User: The target is a Panacea domain-containing protein from Paenibacillus, possibly just one domain of it, and the binder is a nanobody.

Target: MRKADSVLLYFLKRRSLSRTEIMKYLYYYEYIHYKHTKRKGTELVFVRWDYGPFEATVYDSLQEYVDSGFLVTNEYINGYGRWACRYTGTCDVDHNLDETEKEVADYVLHEFSTKSFQEMLDLVYSTPPMLKVLEAEEENEGKLLGEVLPMTQTNGTFKRTKAGERGCNQAPCRQRQAPRLRSRVHGSYN

Starting nanobody: QVQLQESGGGTVQPGGSLKLSCSAAPERISLFNVAGWFRQAPGQEREFVAGIATFSTGAYYADSVKGRFTISRDNAMNAVYLQMNSVKAEDTAVYYCAADHSDDLSPSPEDFRYWGQGTQVTVSS

A model of the two together, with the target as the first chain:
């Protein structure tokens, strides 16, 4: 099992996510892990795509684990009246992650659990690897699809969130408004 | 840049059958979350025909084609198909394959970023 698959299953045991949400979670994990350790956390290499960071092998993993029963899918009509699909993990893989990997994964879960979808997009698009490519896109006058997102542009140091200041404790994450209007921002998310 | 390509268009008699194919080669069609078929007759807006989730069995149809048309996918052949049965004169149009990376499996045209160039289907006696 790849490290990326262990992180994927760790997330999906705790949150039911769509394919594009999974991409954001895994990208942000890689960003935070690199920020904390100055090393890559997984085998994933993210590229710029239409909806932000993208890694094609994640889709192969999703299919493999659905076929093996480690994941289940649920199709539903979302709050905009549109069909959507989410993945849910059926097994615990906590033993596959070390303490640092769990801390990074838990940070990502916490950050996104307190955020609207638009706020999650803003966080992802404001990361230094994304900003580097977005800057180059302005000179190119178009998206640089397939361009590798350079984790080496990551700066600063990850700090563990203290108890009582965590996003879930500051706001009722499970009670965030379902009818909140989605808006698109820069980066062509649809 | 990804380019979708349709094939299988042509002339068919009313009540006949035709099968359209869509490929994203060299890309895998399964890398998109949704694929679908749209059609446009001269002087009309492009309309939804059928859509499919590329990673599940979910299929969606316009009311005008339910029971007559079937959308399917074959990951091994790297293709999405539209089987058109019991065709009618009003099915005459240019048929477009479309795909997108959106989580929305909705049939709306604005949800699709990648389009083929179209293949003509003509139903005539």
């Amino acid at each position: 099992m790849r490290k990326a698959d262990s992180v994927l299953l760790y997330f999906l045991k705790r949150r039911s996510l769509s394919r594009t949400e999974i991409m954001k979670y895994l990208y942000y994990y890689e960003y935070i892990h690199y920020k904390h350790t100055k090393r890559k956390g997984t085998e994933l290499v993210f590229v710029r795509w239409d909806y932000g960071p993208f890694e094609a092998t994640v889709y192969d993993s999703l299919q493999e684990y659905v076929d093996s029963g480690f994941l289940v899918t649920n199709e539903y009509i979302n709050g905009y009246g549109r069909w959507a699909c989410r993945y849910t993990g059926t097994c615990d893989v906590d033993h596959n992650l070390d303490e640092t990997e769990k801390e990074v994964a838990d940070y990502v879960l916490h950050e996104f659990s307190t955020k609207s979808f638009q706020e999650m997009l803003d966080l992802v698009y404001s990361t230094p690897p994304m900003l580097k490519v977005l800057e180059a896109e302005e000179e190119n006058e178009g998206k640089l699809l397939g361009e590798v997102l350079p984790m080496t542009q990551t700066n600063g140091t990850f700090k563990r969130t203290k108890a009582g200041e965590r996003g879930c404790n500051q706001a009722p994450c499970r009670q965030r408004q379902a009818p909140r209007l989605r808006s698109r921002v820069h980066g062509s998310y649809n | 840049q990804v380019q979708l390509q349709e094939s299988g268009g042509g002339t068919v008699q009313p009540g006949g059958s035709l099968k359209l194919s869509c490929s994203a080669a060299p890309e895998r069609i399964s890398l998109f979350n949704v694929a679908g078929w749209f059609r446009q007759a001269p002087g009309q807006e492009r309309e939804f025909v059928a859509g499919i989730a590329t990673f599940s069995t979910g299929a969606y149809y316009a009311d005008s084609v339910k029971g007559r048309f079937t959308i399917s996918r074959d990951n091994a052949m790297n293709a999405v198909y539209l089987q058109m049965n019991s065709v009618k004169a009003e099915d005459t149009a240019v048929y477009y394959c479309a795909a997108d990376h959106s989580d929305d499996l909705s049939p709306s045209p604005e949800d699709f970023r990648y389009w083929g160039q179209g293949t003509q289907v003509t139903v005539s006696s």

Where is the site?

Reply: It spans target helices bearing Arg19, Thr20, Tyr59 and Asp60, strands bearing Glu75 and Arg82 to Tyr87, and loop residues including Ser18, Trp49, Asp50 and Tyr51. Numbering is sequential along each chain, without an antibody scheme. All structures and outcomes here are model predictions, plausible but untested by experiment.

User: Each trial mutates the baseline, the best nanobody so far. Does binding survive Arg28His intact?

Reply: No, it is predicted to weaken. Arg28 in CDR1 forms a salt bridge with the target's Asp60. Histidine is shorter and mostly neutral, so it probably cannot keep that pairing, and the variant has no reliable pose.

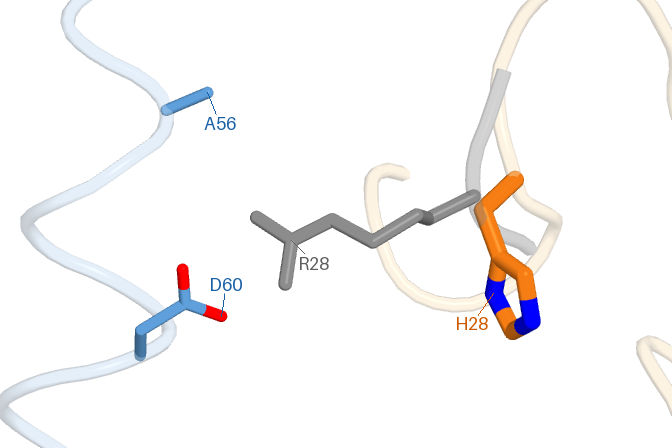
Arg28His near Ala56 and Asp60, with the old side chain gray, the new one orange and target residues blue. Dashes in these pictures mark polar contacts in a single prediction; some don't hold up in repeat predictions, and the text doesn't count them.

User: Is the interaction likely to be reinforced by Phe32Ala + Tyr60Phe + Arg113Lys?

Reply: No, likely undermined. Phe32 in CDR1 grazes the target's Arg19, and Tyr60 in CDR2 has no stable contact. Arg113 in CDR3 lies against the target's Asp50 and hydrogen-bonds to Tyr51, which lysine may do less well. The variant's placement is uncertain, and no mutation can be singled out.

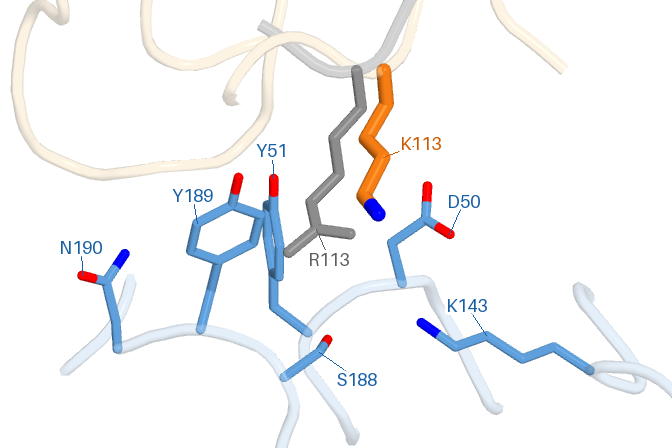
Arg113Lys with the target's Asp50, Tyr51 and Lys143.

User: Up, down or flat: how does Phe55Glu + Asp103Thr + Leu105Phe affect binding?

Reply: Sharply down, in the prediction. Phe55 in CDR2 rests on the target's Arg19, Cys85 and Tyr87. In CDR3, Asp103 hydrogen-bonds to the target's Ser18 and Thr20, while Leu105 pairs backbones with Trp83. Losing the ring, losing the carboxylate or adding bulk could each explain why no dependable pose emerges.

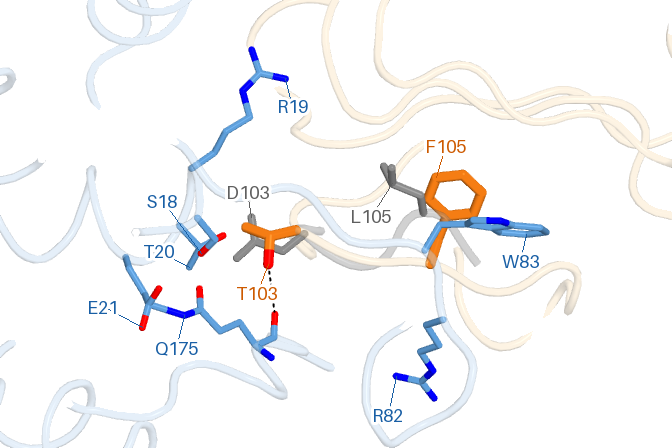
Asp103Thr and Leu105Phe with the target's Ser18, Thr20 and Trp83.

User: Does binding hold up under Asp103Gly alone?

Reply: No, predicted binding weakens greatly, with no clear docking. Asp103 reaches the target's Ser18 and Thr20, including the Thr20 backbone. Glycine has no side chain to accept hydrogen bonds, which suggests these anchor CDR3.

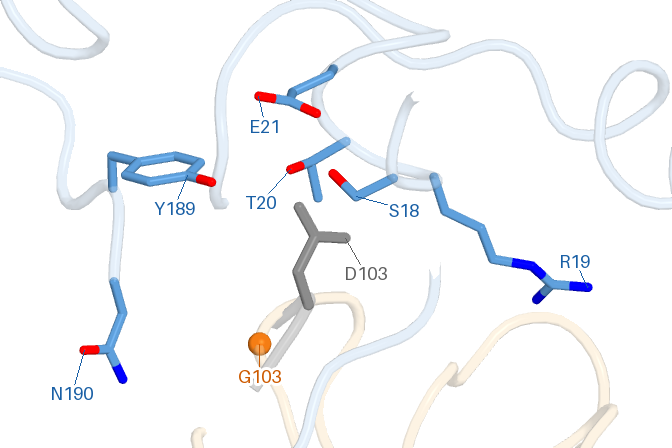
Asp103Gly laid onto the earlier design's pose, near the target's Ser18 to Glu21.

User: Is Tyr114His likely to strengthen the interaction?

Reply: No, likely to weaken it. Tyr114 in CDR3 leans on the target's Asp50 and hydrogen-bonds to it. Histidine can also donate a hydrogen bond but may fall short, and the model cannot place this variant confidently.

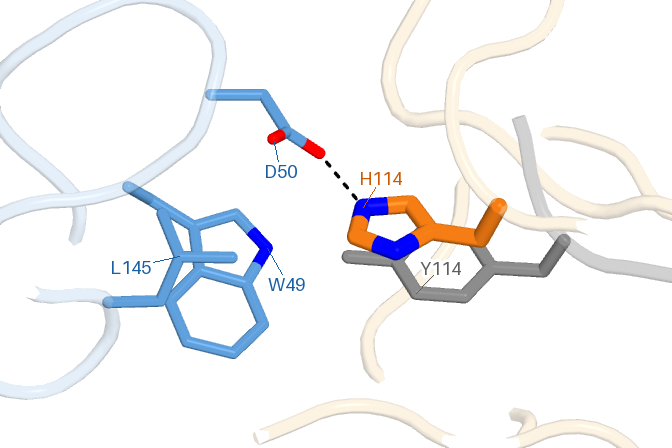
Tyr114His with the target's Trp49, Asp50 and Leu145.

User: Up, down or flat for Asp111Ser?

Reply: Down, as computed. Asp111 in CDR3 makes a salt bridge with the target's Arg82. Serine is polar but uncharged, so losing that attraction plausibly explains the drop and the unsettled pose.

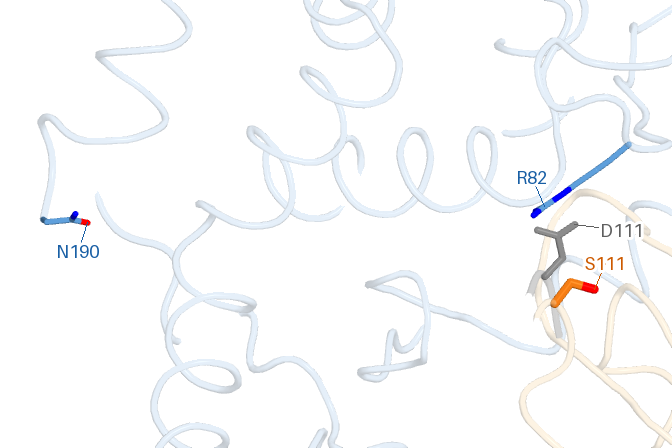
Asp111Ser with the target's Arg82 and Asn190.

User: Does binding come through Asp103Leu intact?

Reply: No, it is predicted to fall steeply, leaving no trustworthy pose. Leucine roughly matches aspartate's shape, but its side chain cannot hydrogen-bond to the target's Ser18 or Thr20. Together with the glycine result, this suggests that filling the space is not enough and the polar group matters.

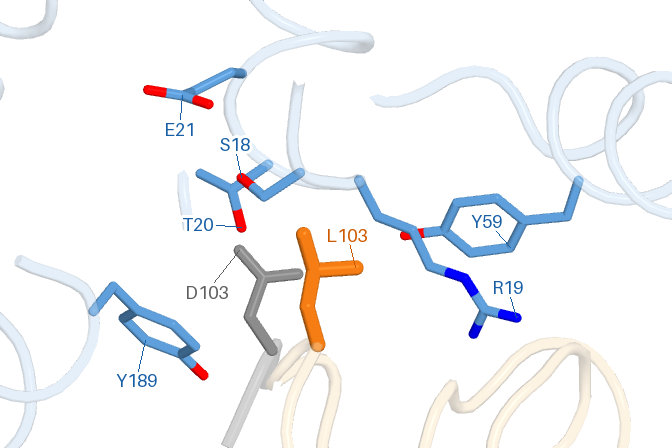
Asp103Leu with the target's Ser18 to Glu21.

User: Is Asn33Glu + Gly58Arg + Leu105Met likely to reinforce the interaction?

Reply: No, likely to undermine it severely. Asn33 in CDR1 hydrogen-bonds to the target's Arg19 and Tyr59, Gly58 in CDR2 brushes Glu75, and Leu105 lies against Trp83. The new charges look complementary, but longer side chains may not fit. With the pose unresolved, the cause stays open.

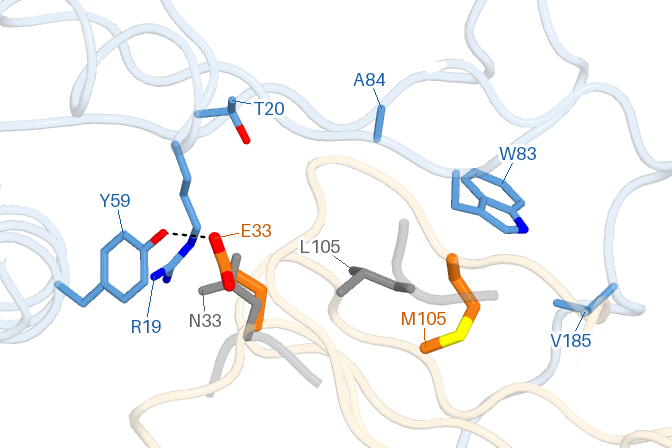
Asn33Glu and Leu105Met with the target's Arg19, Tyr59 and Trp83.

User: Up, down or flat with just Asn33Asp?

Reply: Down, by prediction, and the docking is uncertain. Aspartate keeps the size and might seem to suit the target's Arg19, but it gives up the amide's hydrogen-bond donor. The bonding around Arg19 and Tyr59 may need a neutral amide.

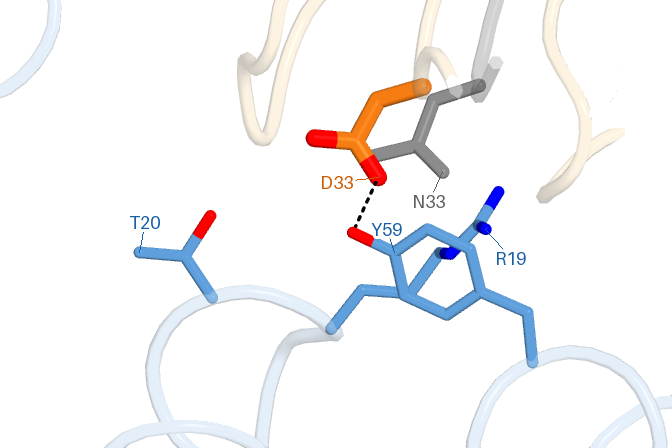
Asn33Asp with the target's Arg19, Thr20 and Tyr59.

User: Does binding withstand Ser30Thr + Phe55Ser + His101Glu?

Reply: No, modelled binding weakens. Ser30 in CDR1 only skims the target's Arg19 and Tyr59, while His101 in CDR3 hydrogen-bonds to Trp49 and nestles against it and Tyr51. Removing the rings at 55 and 101 could cost packing, but their effects cannot be separated, and no firm pose appears.

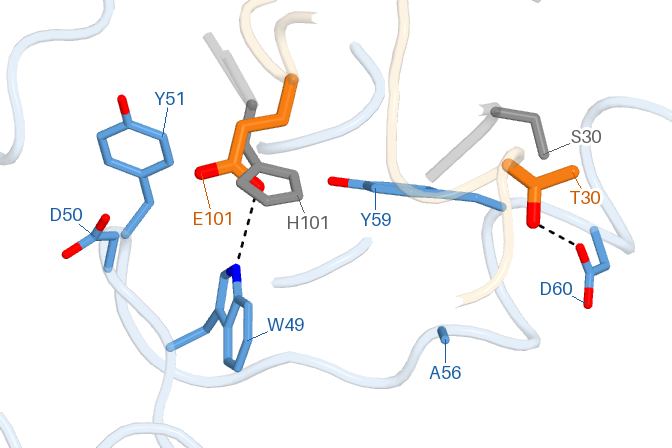
His101Glu and Ser30Thr with the target's Trp49, Tyr51 and Tyr59.

User: Is the interaction likely to gain from Asp103Tyr + Asp104Asn + Ser106Asp?

Reply: No, it likely suffers badly, with no convincing placement. Within CDR3, Asp103 gives way to a bulky ring, and Asp104, which hydrogen-bonds to the target's Asn78, loses the charge that pairs with Arg82. Ser106 only grazes Arg82. The earlier single mutations make position 103 a suspect, though the others may contribute.

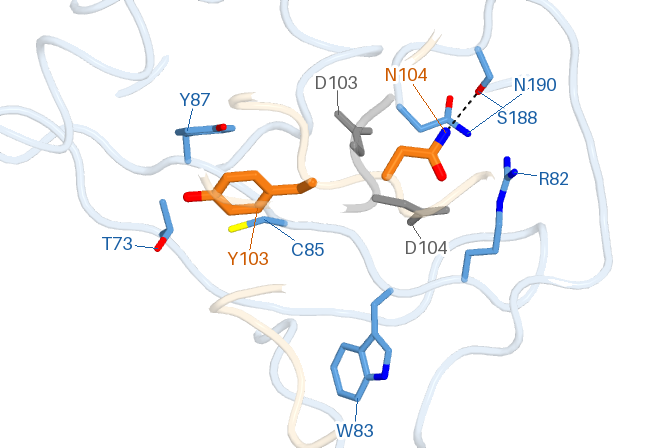
Asp103Tyr and Asp104Asn with the target's Arg82, Trp83 and Cys85.

User: Up, down or flat for Phe55Tyr + Ser56Gly + Ser102Gly?

Reply: Up, in the prediction, so this becomes the baseline. Tyr55 keeps the ring against the target's Arg19, Cys85 and Tyr87, and position 56 in CDR2 still just brushes Glu75. Gly102 in CDR3 gives up serine's packing on the target's Tyr51, only grazing it and Gln177. The pose shifts, perhaps because glycines let the loops resettle, but no one mutation earns the credit.

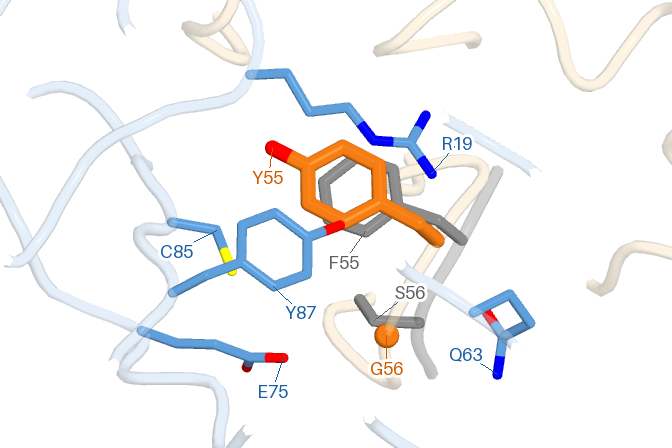
Phe55Tyr and Ser56Gly with the target's Arg19, Glu75, Cys85 and Tyr87.

User: Does binding survive Asn33Tyr on that baseline?

Reply: No, it is expected to weaken drastically, and the pose becomes unreliable. A large ring probably cannot reproduce asparagine's hydrogen bonds to the target's Arg19 and Tyr59. Since similarly sized aspartate also loses ground, both size and chemistry seem to count.

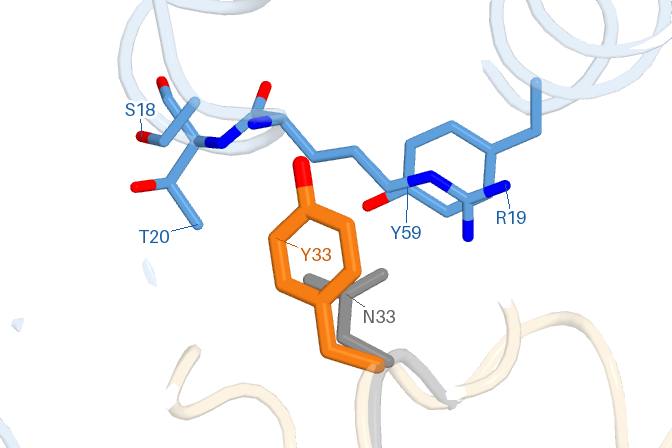
Asn33Tyr laid onto the earlier design's pose, near the target's Arg19 and Tyr59.

User: Is Phe112Tyr likely to reinforce the interaction?

Reply: Yes, likely reinforced, and it joins the baseline. This CDR3 position has no lasting target contact with either ring, so the contacts do not explain the gain.

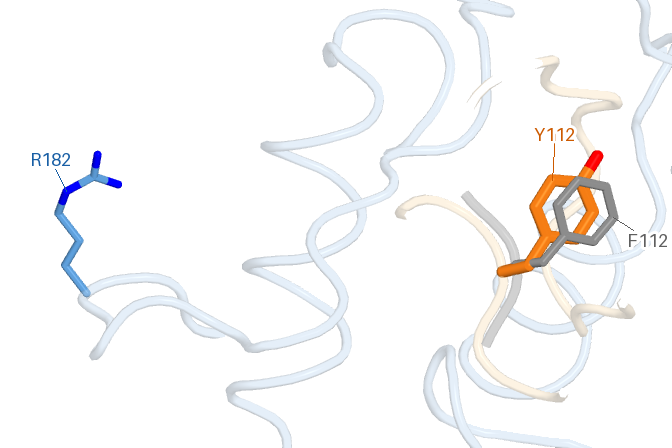
Phe112Tyr with the target's Arg182.

User: Up, down or flat for Ala53Phe?

Reply: Up, as modelled, and it is kept. Ala53 in CDR2 has no steady contact, whereas phenylalanine settles against the target's Glu75, Trp83, Ala84 and Cys85. Covering this strand surface apparently outweighs the losses elsewhere: Tyr55's hydrogen bond to the target's Cys85 backbone, and Arg113's packing on Tyr51.

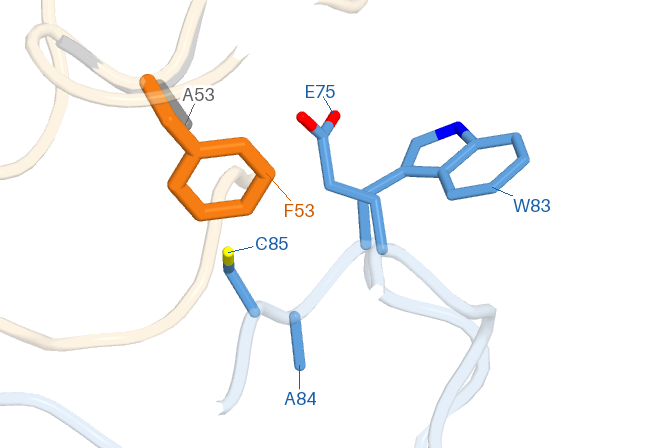
Ala53Phe with the target's Glu75, Trp83, Ala84 and Cys85.

User: Which design is best overall?

Reply: The one carrying Ala53Phe + Phe55Tyr + Ser56Gly + Ser102Gly + Phe112Tyr. It is predicted to bind far better than the start, with a confidently modelled interface.

Its sequence: QVQLQESGGGTVQPGGSLKLSCSAAPERISLFNVAGWFRQAPGQEREFVAGIFTYGTGAYYADSVKGRFTISRDNAMNAVYLQMNSVKAEDTAVYYCAADHGDDLSPSPEDYRYWGQGTQVTVSS

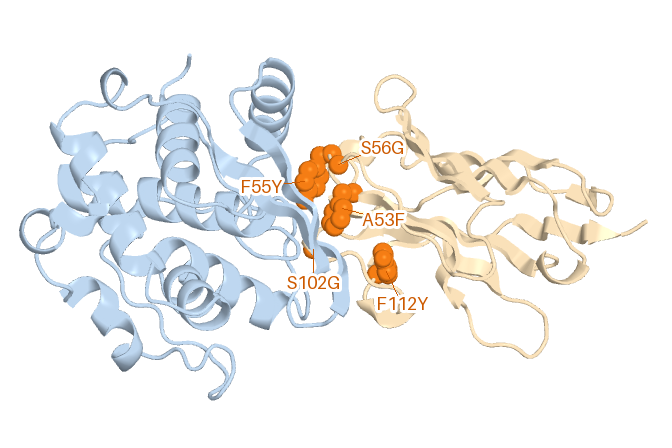
The whole final complex, with the target pale blue, the binder pale orange and side chains that differ from the start as orange spheres.

User: What does this target want from a binder?

Reply: The predictions favor keeping precise polar partners, above all the binder's Asp103 for the target's Ser18 and Thr20, and Asn33 for Arg19 and Tyr59. They also favor the binder's Arg28 opposite Asp60, Asp111 opposite Arg82, and Tyr114 hydrogen-bonded to Asp50.

Aromatic packing is favored in CDR2, with Phe53 on the target's strands and a ring at 55 against Arg19, Cys85 and Tyr87. The best model also has the binder's Tyr60 and the backbone at 57 and 58 bonding to Glu75. In its CDR3, Asp100 and His101 engage the target's Trp49 to Tyr51 loop, Asp104 reaches Asn78, Leu105 pairs with Trp83, and Arg113 forms a salt bridge with Asp50, though none of these is tested alone.

The predictions argue against removing the charge at 28 or 111, shortening Tyr114, making 33 acidic or bulky, and especially stripping the carboxylate from 103.